# Antibody Fv variants against an MPN domain-containing protein

The target is an MPN domain-containing protein from Sphingomonadales.

Target sequence: MQVMLSSALHAQMLALAEVAHPHECCGLLFGDDGAIRRMQPVANVSDTPDRAFEIDPAALIAAERAMRQGGERLIGHYHSHPNGRAEPSPCDAASAAADGRLWLVIAGRAITGWRAQSAGALLGRFDPVDLVLAD

Starting Fv, numbered sequentially along each chain: VH: QVQLVQSGAEVKKPGASVKVSCKAFGYTFTDSSIHWVRQAPGQGLEWVGWIFPDSGSTRYAQKFQGRVTMTRDTSISTAYMELSRLRSDDTAVYYCARPHPSSLIRIDSWGQGTMVTVSS VL: DIQMTQSPSSVSASVGDRVTIACQASQYINRGVNWYQQRPGKAPQLLIYKASTLQSGVPSRFSGSGSGTDFTLTINSLQPEDFATYYCQQSWGTPFTFGGGTKLEIK

Co-folded model of the target and the binder:
């Protein structure tokens, strides 16, 4: 299973994590099943941003409404792990709906991709995605 | 010592193109992005775009999309910015700049600038 | 695009003064702000990145603060070499836009 993104977008995600460190950063991803075409950084509204993320609900609601009105398709989100672990955590798995949406995890200079599934290989929730840099 | 050395001043007529070069010294050229920033006389700084020398991937500010092309030649550690269909309001000093190799945003090394004058 | 509104556009001050320059982003940008000094006829030089981290070799009289949308650059005990133009730049998303600049002049 492959999902494509540009080198520039990949680098921008790494830069956002750098800016936020030692806090988790997060944002929304737009595109289709095979490609991430745009990202929207959002505020992490968690009370413990050094070890958790929470996407501002207003941003999620707005993105969902825009998609239903014919706008860009919301395909998932990203967040960073300042502790360097490039996998979803047990907390991530507990929070994830089995909706097939894309989860990108940024840790150090690595970005890993995952789909939230009802019987995923990791933590019963996440199947790995092969992120391919395409320009 | 990290150094970015740019090509010399250019005088162009409206409608022409200009290609500015930026040669990198003192670091591994493919380890860091190159930003291009311009400054019209007496005005502020304006981001034009960036290029990743390892992949050649680029992203431009929307106002330059379709008129700017950024390229590089990794064999001579040189980045280029070409601006076409020049107008008088493209008159500016054009800078190349590089973030620290450990960063994508810590832009700590700048070229000396290249004055491009567009006059009829 | 993210707009960076910088104020004041100019300030006159004396050696030894404390000067504060403000920059406001049109949207949330975390700590994604760089500050630059530009002397006449020279390229910009990085002073501060990530809103408050001092670049190597920059004197400790320079400091930055802020998060979210509101940021400041402070120069304590102004020196003759500090008379220059100062710019903020957001590092949150492309295009990495700059503030309009603040010209700091000797009184």
């Amino acid at each position: 299973m492959q999902v494509m993104l540009s080198s520039a977008l990949h680098a921008q995600m790494l830069a956002l994590a750098e800016v936020a460190h030692p806090h988790e950063c997060c944002g929304l991803l737009f595109g289709d099943d095979g490609a991430i075409r745009r990202m929207q950084p959002v505020a992490n509204v968690s009370d413990t941003p050094d070890r958790a993320f929470e996407i501002d609900p207003a941003a999620l609601i707005a993105a969902e409404r825009a998609m239903r009105q014919g706008g860009e398709r919301l395909i998932g989100h990203y967040h960073s792990h300042p502790n360097g672990r490039a996998e979803p955590s047990p907390c991530d798995a507990a929070s994830a709906a089995a909706d097939g949406r894309l989860w990108l995890v940024i840790a150090g200079r690595a970005i890993t991709g995952w789909r939230a599934q009802s019987a995923g290989a990791l933590l019963g929730r996440f199947d790995p995605v092969d992120l391919v840099l395409a320009d | 010592q990290v150094q970015l050395v740019q090509s010399g001043a250019e005088v162009k007529k409206p409608g022409a193109s200009v290609k500015v070069s930026c040669k990198a010294f003192g670091y591994t050229f493919t380890d860091s992005s190159i930003h291009w920033v311009r400054q019209a006389p007496g005005q502020g700084l304006e981001w034009v775009g960036w290029i990743f020398p390892d992949s050649g991937s680029t992203r431009y500010a929307q106002k330059f999309q379709g008129r700017v092309t950024m390229t590089r030649d990794t064999s001579i550690s040189t980045a280029y910015m070409e601006l076409s269909r020049l107008r008088s309001d493209d008159t500016a000093v054009y800078y190349c700049a590089r973030p620290h190799p450990s960063s994508l945003i810590r832009i700590d090394s700048w070229g000396q600038g290249t004055m491009v004058t567009v006059s009829s | 695009d993210i707009q960076m509104t910088q104020s004041p556009s100019s300030v006159s001050a004396s050696v030894g003064d404390r000067v504060t320059i403000a920059c406001q982003a049109s949207q949330y940008i975390n700590r994604g702000v760089n500050w630059y000094q530009q002397r006449p006829g020279k390229a910009p030089q990085l002073l501060i990145y990530k809103a408050s981290t001092l670049q190597s070799g920059v004197p400790s009289r320079f400091s930055g603060s802020g998060s979210g949308t509101d940021f400041t650059l402070t120069i304590n005990s102004l020196q003759p070499e500090d008379f220059a133009t100062y710019y903020c730049q957001q590092s949150w998303g492309t295009p990495f836009t700059f503030g309009g600049g603040t010209k700091l002049e000797i009184k």

All structures and binding changes described here are computed predictions, unconfirmed by measurement.

## Trial 1: leucine in place of light Trp92

The first mutation puts leucine at light Trp92 in CDR-L3. The starting design has no reliable pose, so the tryptophan's contacts are unknown. The mutation merits attention because it is predicted to improve binding, and this variant becomes the template, the best design so far. Leucine rests against target Leu16 and Pro41, a nonpolar patch that probably accommodates it more easily than a bulky indole.

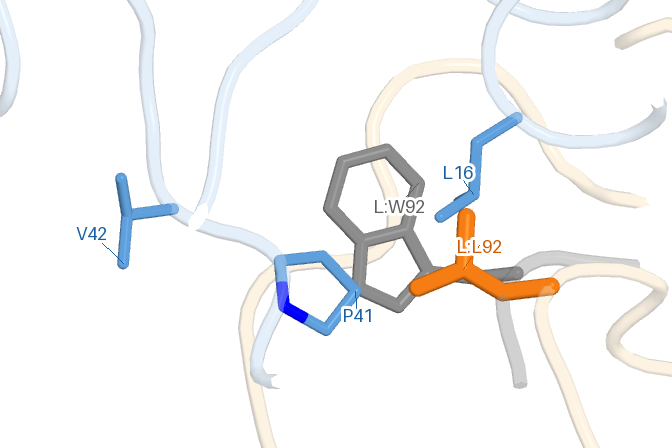
Leucine (orange) in place of light Trp92 (gray), with target Leu16, Pro41 and Val42 (blue). These views use one predicted model apiece and draw its polar contacts as dashes; the discussion ignores those that don't recur across predictions.

## Trial 2: methionine in place of heavy Arg59

Heavy Arg59 in CDR-H2, which lies against target Ala8, becomes methionine. The computed effect on binding is detrimental, and the template stands. The variant has no dependable pose. Methionine could supply a similar nonpolar contact, so arginine's charged end may matter too.

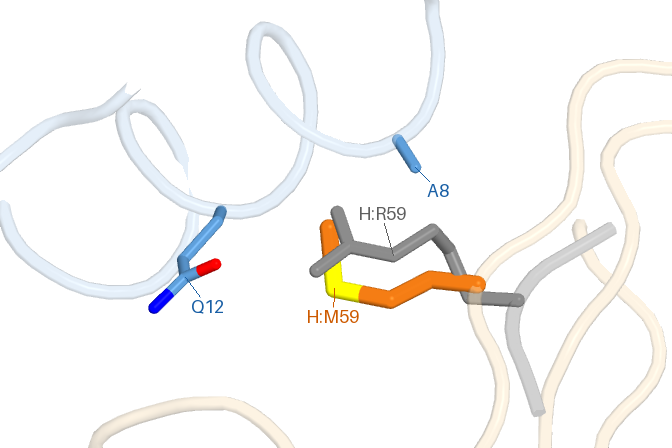
Methionine in place of heavy Arg59, with target Ala8 and Gln12.

## Trial 3: asparagine in place of light Arg31

Light Arg31 in CDR-L1 hydrogen-bonds to the backbone of target Val19, Ala20 and His21. The sequence containing asparagine here is predicted to bind far more loosely, so arginine stays. No convincing complex forms in the model, plausibly because asparagine is too short to reach that backbone.

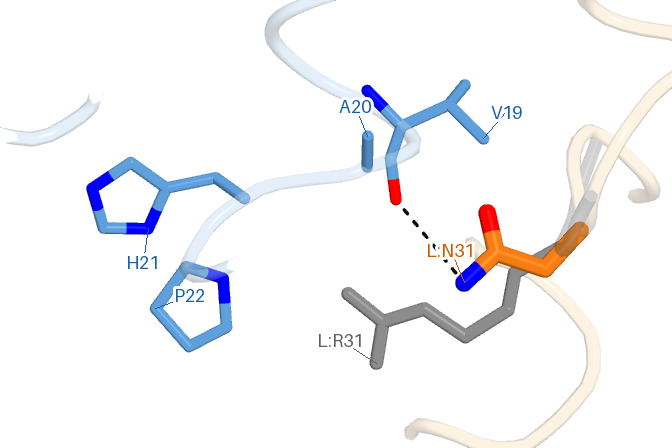
Asparagine in place of light Arg31, with target Val19, Ala20, His21 and Pro22.

## Trial 4: phenylalanine in place of light Asn30

Light Asn30 in CDR-L1 sits against target Val19 and Ala20. With phenylalanine there, the binder's hold is expected to loosen greatly, and the mutation is dropped. The pose becomes uncertain. Although these target residues are nonpolar, there may be too little room for a ring.

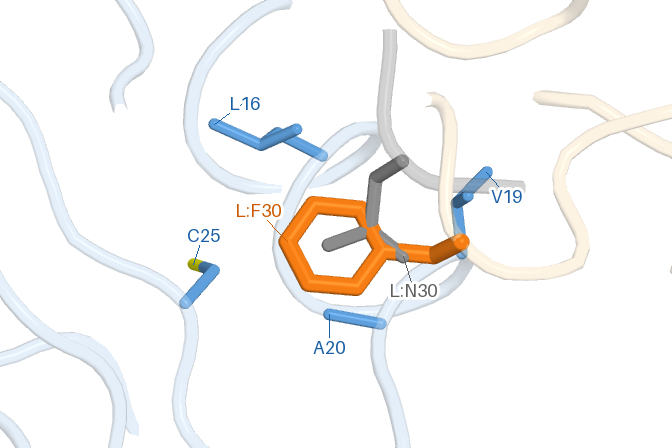
Phenylalanine in place of light Asn30, with target Leu16, Val19, Ala20 and Cys25.

## Trial 5: aspartate in place of heavy Ser55

Heavy Ser55 in CDR-H2, hydrogen-bonded to target Ser7, becomes aspartate. The mutation merits attention because it is predicted to impair binding severely. Serine stays, and the variant cannot be placed reliably. Repulsion from nearby target Asp135 is a possible cause.

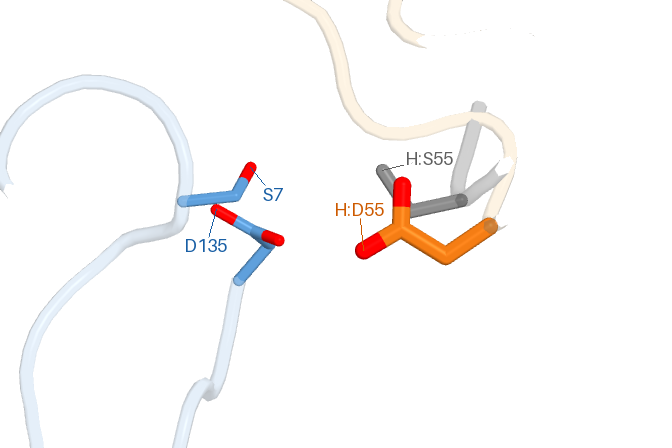
Aspartate in place of heavy Ser55, with target Ser7 and Asp135.

## Trial 6: aspartate in place of light Thr94

Light Thr94 in CDR-L3, which only grazes target Gln12, becomes aspartate. The computed effect on binding is strongly favorable, and the mutation joins the template.

Aspartate itself merely brushes target Ala8 and Gln12. Elsewhere, heavy Leu104 gains contact with target Arg109, light Tyr28 with target Pro41, and light Arg31 with target Val19. Heavy Trp50 and Phe52 leave target Ala8 and Ala11, respectively, and heavy Ser57 loses its hydrogen bond to target Asp135. The benefit may come from reseating the whole Fv, since aspartate's own contacts do not explain it.

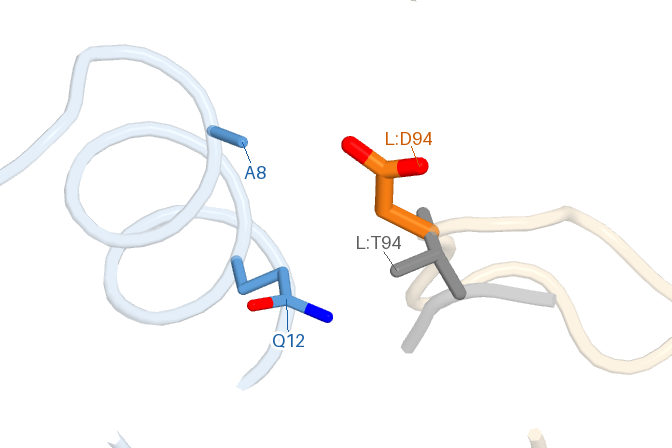
Aspartate in place of light Thr94, with target Ala8 and Gln12.

## Trial 7: tyrosine in place of heavy Ile105

Heavy Ile105 in CDR-H3 covers Ala15, Glu18 and Val19 on a target helix. The sequence containing tyrosine here is predicted to bind much more loosely and is set aside. It finds no settled pose, suggesting that the long, polar-tipped ring fits poorly against the helix.

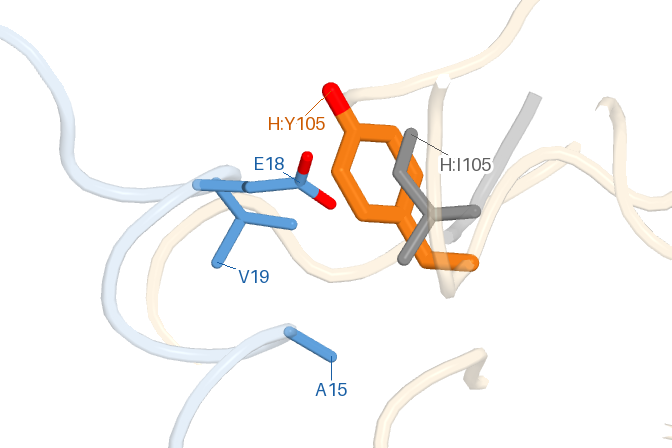
Tyrosine in place of heavy Ile105, with target Ala15, Glu18 and Val19.

## Trial 8: isoleucine in place of light Asp94

Light Asp94 makes only glancing contact with target Ala8 and Gln12. With isoleucine there, the modelled hold loosens sharply, so aspartate remains. No trustworthy pose emerges. The position may prefer a carboxylate to a branched hydrocarbon, though the contacts do not show why.

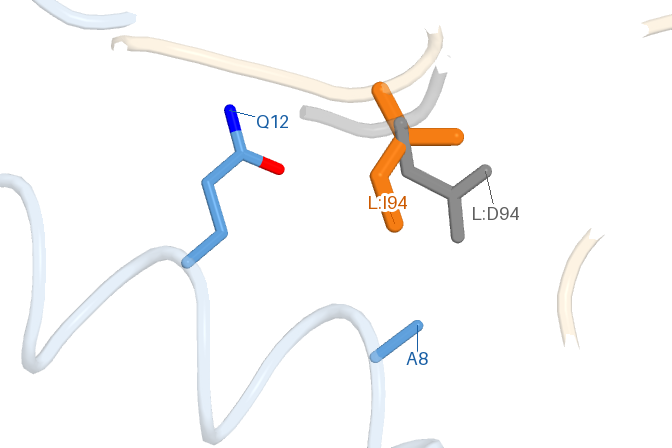
Isoleucine in place of light Asp94, with target Ala8 and Gln12.

## Trial 9: leucine in place of light Gly93

Light Gly93 in CDR-L3, whose backbone hydrogen-bonds to target Gln12, becomes leucine. The mutation is of interest because it improves predicted binding, and it enters the template.

Leucine gives up that bond but reaches target Pro41. Heavy Trp50 gains contact with target Ala8 and Gln12, and heavy Phe52 with target Ser7. Meanwhile heavy Leu104 leaves target Arg109, and heavy Ile105 leaves target Ala15 and Glu18. The added packing apparently outweighs these losses.

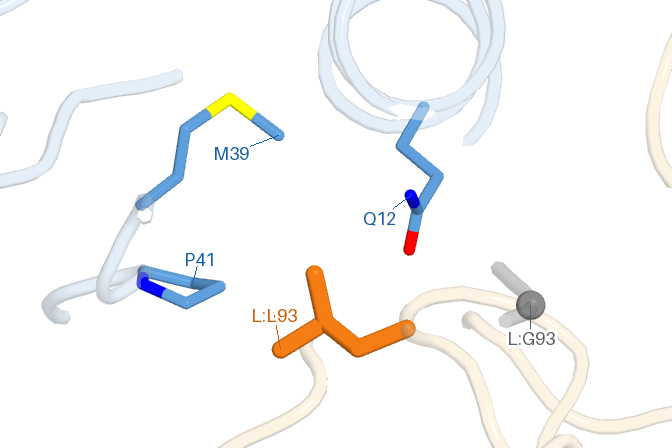
Leucine in place of light Gly93, with target Gln12, Met39 and Pro41.

## Trial 10: histidine in place of light Asp94

Light Asp94, whose backbone now hydrogen-bonds to target Gln12, becomes histidine. The computed effect on binding is detrimental, and the template is unchanged.

Histidine keeps the bond and leans on target Gln12, while heavy Ser57 gains a hydrogen bond to target Ser7. However, heavy Trp50 loses target Gln12, and heavy Phe52 loses target Ser7 and Ala8. The larger residue may gain its contact at the expense of these aromatic ones.

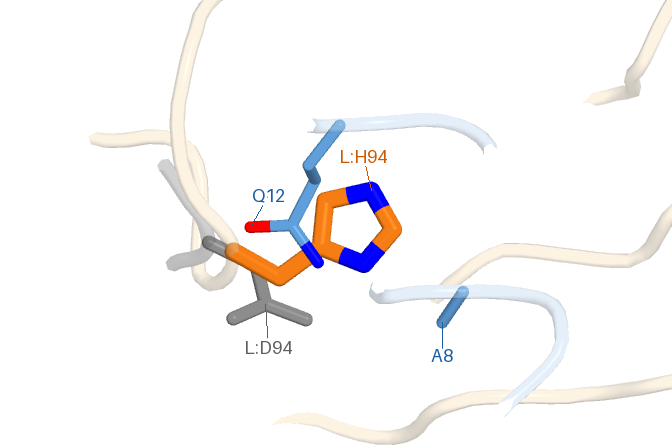
Histidine in place of light Asp94, with target Ala8 and Gln12.

## Trial 11: arginine in place of heavy Phe52

Heavy Phe52 in CDR-H2 lies across target Ser7, Ala8 and Ala11. The sequence containing arginine here is predicted to bind far more loosely and is not kept.

Arginine only skims target Ser7 and Ala11. Heavy Trp50 loses target Ala8 and Gln12, and heavy Ser57 its bond to target Asp135, although light Leu93 and Asp94 gain interactions with target Gln12. The target's small helical residues probably suit a flat ring better than a flexible, charged chain.

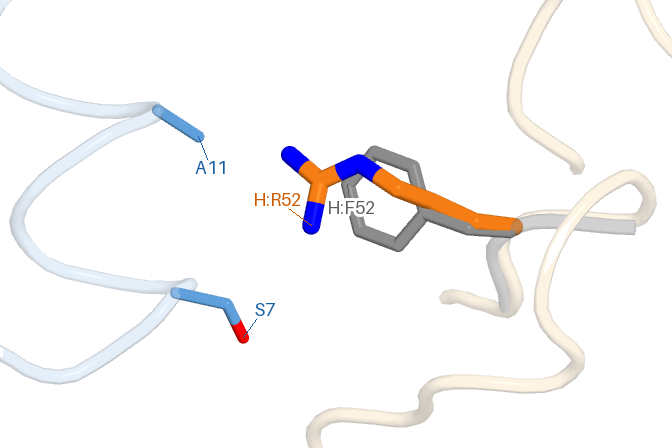
Arginine in place of heavy Phe52, with target Ser7 and Ala11 and the old binder laid onto the new pose.

## Trial 12: glutamine in place of light Leu93

Light Leu93 rests on target Pro41. With glutamine there, the hold is expected to loosen greatly, so leucine stays.

Glutamine instead lies against target Gln12 and hydrogen-bonds to it. Heavy Ile105 regains target Ala15 and Glu18, but heavy Trp50 and the light Asp94 backbone lose target Gln12, and light Lys50 loses its salt bridge to target Glu18. The new hydrogen bond seems to displace more useful interactions.

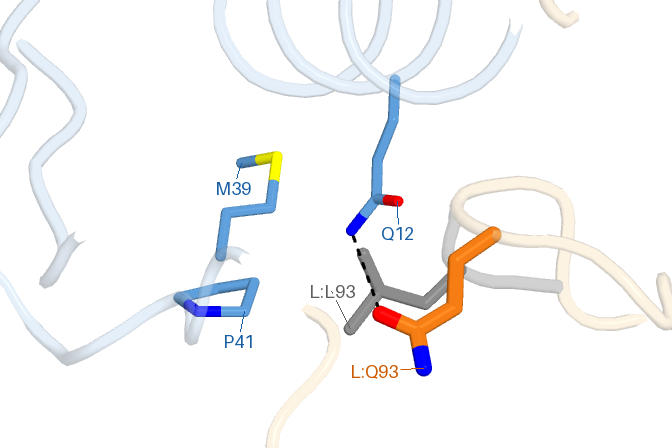
Glutamine in place of light Leu93, with target Gln12, Met39 and Pro41.

## Trial 13: proline in place of light Gly32

Light Gly32 in CDR-L1, in marginal contact with target Val19, becomes proline. The mutation is of interest because it greatly impairs predicted binding, and glycine is retained. The pose is unresolved, perhaps because proline's constrained backbone distorts the loop.

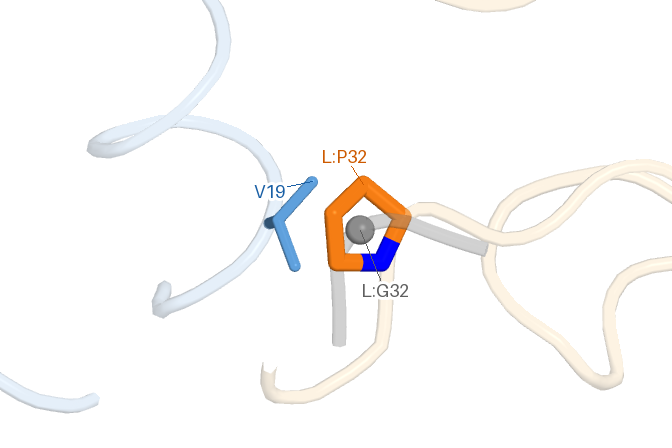
Proline in place of light Gly32, with target Val19.

## Trial 14: glycine in place of light Asp94

Light Asp94, with its backbone hydrogen bond to target Gln12, becomes glycine. The computed effect on binding is strongly detrimental, so aspartate stays.

Glycine hardly reaches target Gln12, light Phe96 loses its contact there, and the light Lys50 salt bridge breaks. Heavy Arg59 gains a hydrogen bond to target Ser6, and light Leu93 meets target Met39. Aspartate may help hold CDR-L3 in a shape that threonine, isoleucine, histidine and glycine support less well.

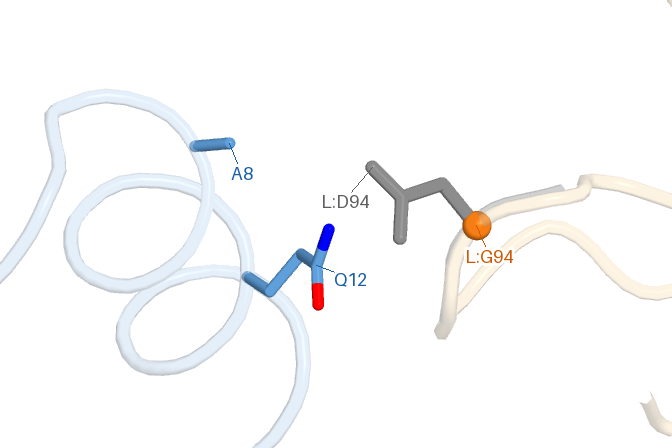
Glycine in place of light Asp94, with target Ala8 and Gln12.

## Trial 15: phenylalanine in place of light Lys50

Light Lys50 in CDR-L2 lies along target Glu18 and Val19, forming a salt bridge with the glutamate. The sequence containing phenylalanine here is predicted to bind much more loosely, so lysine remains. The ring touches both residues but cannot pair charges, which points to the salt bridge as the important loss.

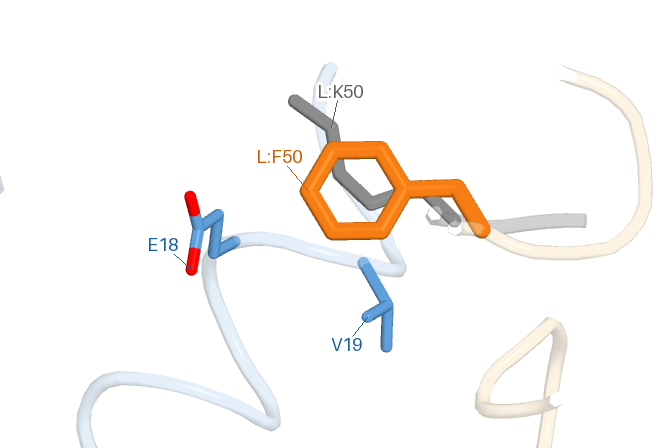
Phenylalanine in place of light Lys50, with target Glu18 and Val19.

## Trial 16: arginine in place of heavy Ser102

Heavy Ser102 in CDR-H3 has no persistent contact with the target. With arginine there, the modelled hold stays about the same, and the template keeps serine. Arginine also finds no steady partner. Heavy Ile105 gains target Ala15 while light Lys50 loses its salt bridge, and the contacts do not explain why that loss is tolerated here.

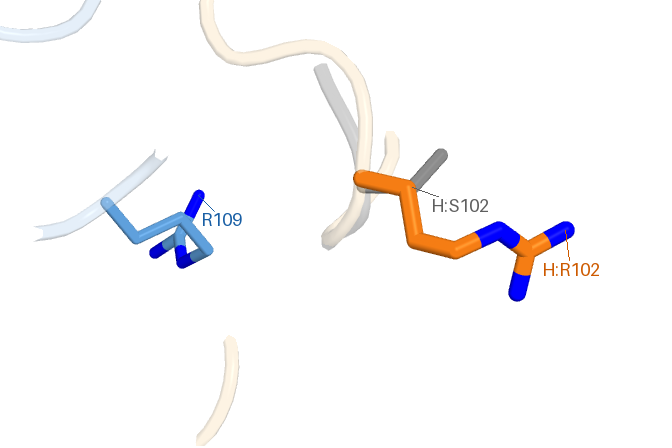
Arginine in place of heavy Ser102, with target Arg109.

## Trial 17: proline in place of light Arg31

Light Arg31, which now lies against target Val19, becomes proline. The mutation is notable because it is predicted to impair binding severely, and it is dropped. No reliable pose remains. Proline, like asparagine, lacks arginine's reach, and it may also strain the loop.

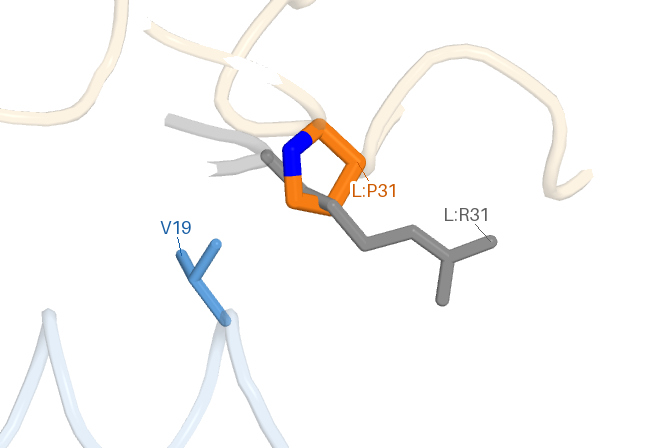
Proline in place of light Arg31, with target Val19.

## The design with light Leu92, Leu93 and Asp94

The best design overall is the template from trial 9. It carries leucine in place of light Trp92, leucine in place of light Gly93 and aspartate in place of light Thr94. It is predicted to bind far better than the start, with a confidently modelled interface.

Final sequence: VH: QVQLVQSGAEVKKPGASVKVSCKAFGYTFTDSSIHWVRQAPGQGLEWVGWIFPDSGSTRYAQKFQGRVTMTRDTSISTAYMELSRLRSDDTAVYYCARPHPSSLIRIDSWGQGTMVTVSS VL: DIQMTQSPSSVSASVGDRVTIACQASQYINRGVNWYQQRPGKAPQLLIYKASTLQSGVPSRFSGSGSGTDFTLTINSLQPEDFATYYCQQSLLDPFTFGGGTKLEIK

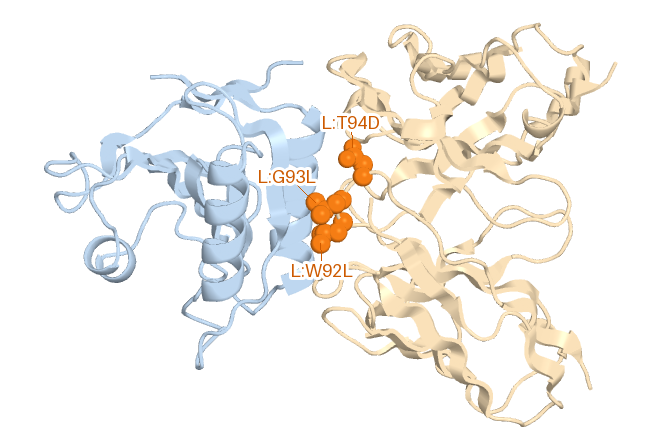
The whole final complex, with the target pale blue, the binder pale orange and side chains that differ from the start as orange spheres.

## What this target wants from a binder

The predictions favor covering the target's helical face from Ser7 to Ala20 and the adjoining patch around its Pro41. In CDR-L3 they favor aliphatic side chains, with light Leu92 against target Ala15, Leu16 and Val19 and light Leu93 against target Pro41. Aspartate is preferred at light position 94, although its bond to target Gln12 comes from the backbone.

In the heavy chain, they favor aromatic Phe52 over the target's small helical residues, neutral Ser55, long, charged Arg59, and aliphatic Ile105 on target Val19. Elsewhere in the light chain, they favor a positive Lys50 opposite target Glu18, a compact Asn30, a long Arg31 and a flexible Gly32. Heavy Trp50, Ser57, Ser103 and Leu104 and light Tyr28 and Phe96 also carry the modelled interface, but no trial varies them.

The predictions disfavor proline at light positions 31 and 32, negative charge at heavy position 55, and arginine or glutamine where heavy Phe52 and light Leu93, respectively, supply nonpolar packing. They also disfavor aromatic rings at light positions 30, 50, 92 and 94 and heavy position 105.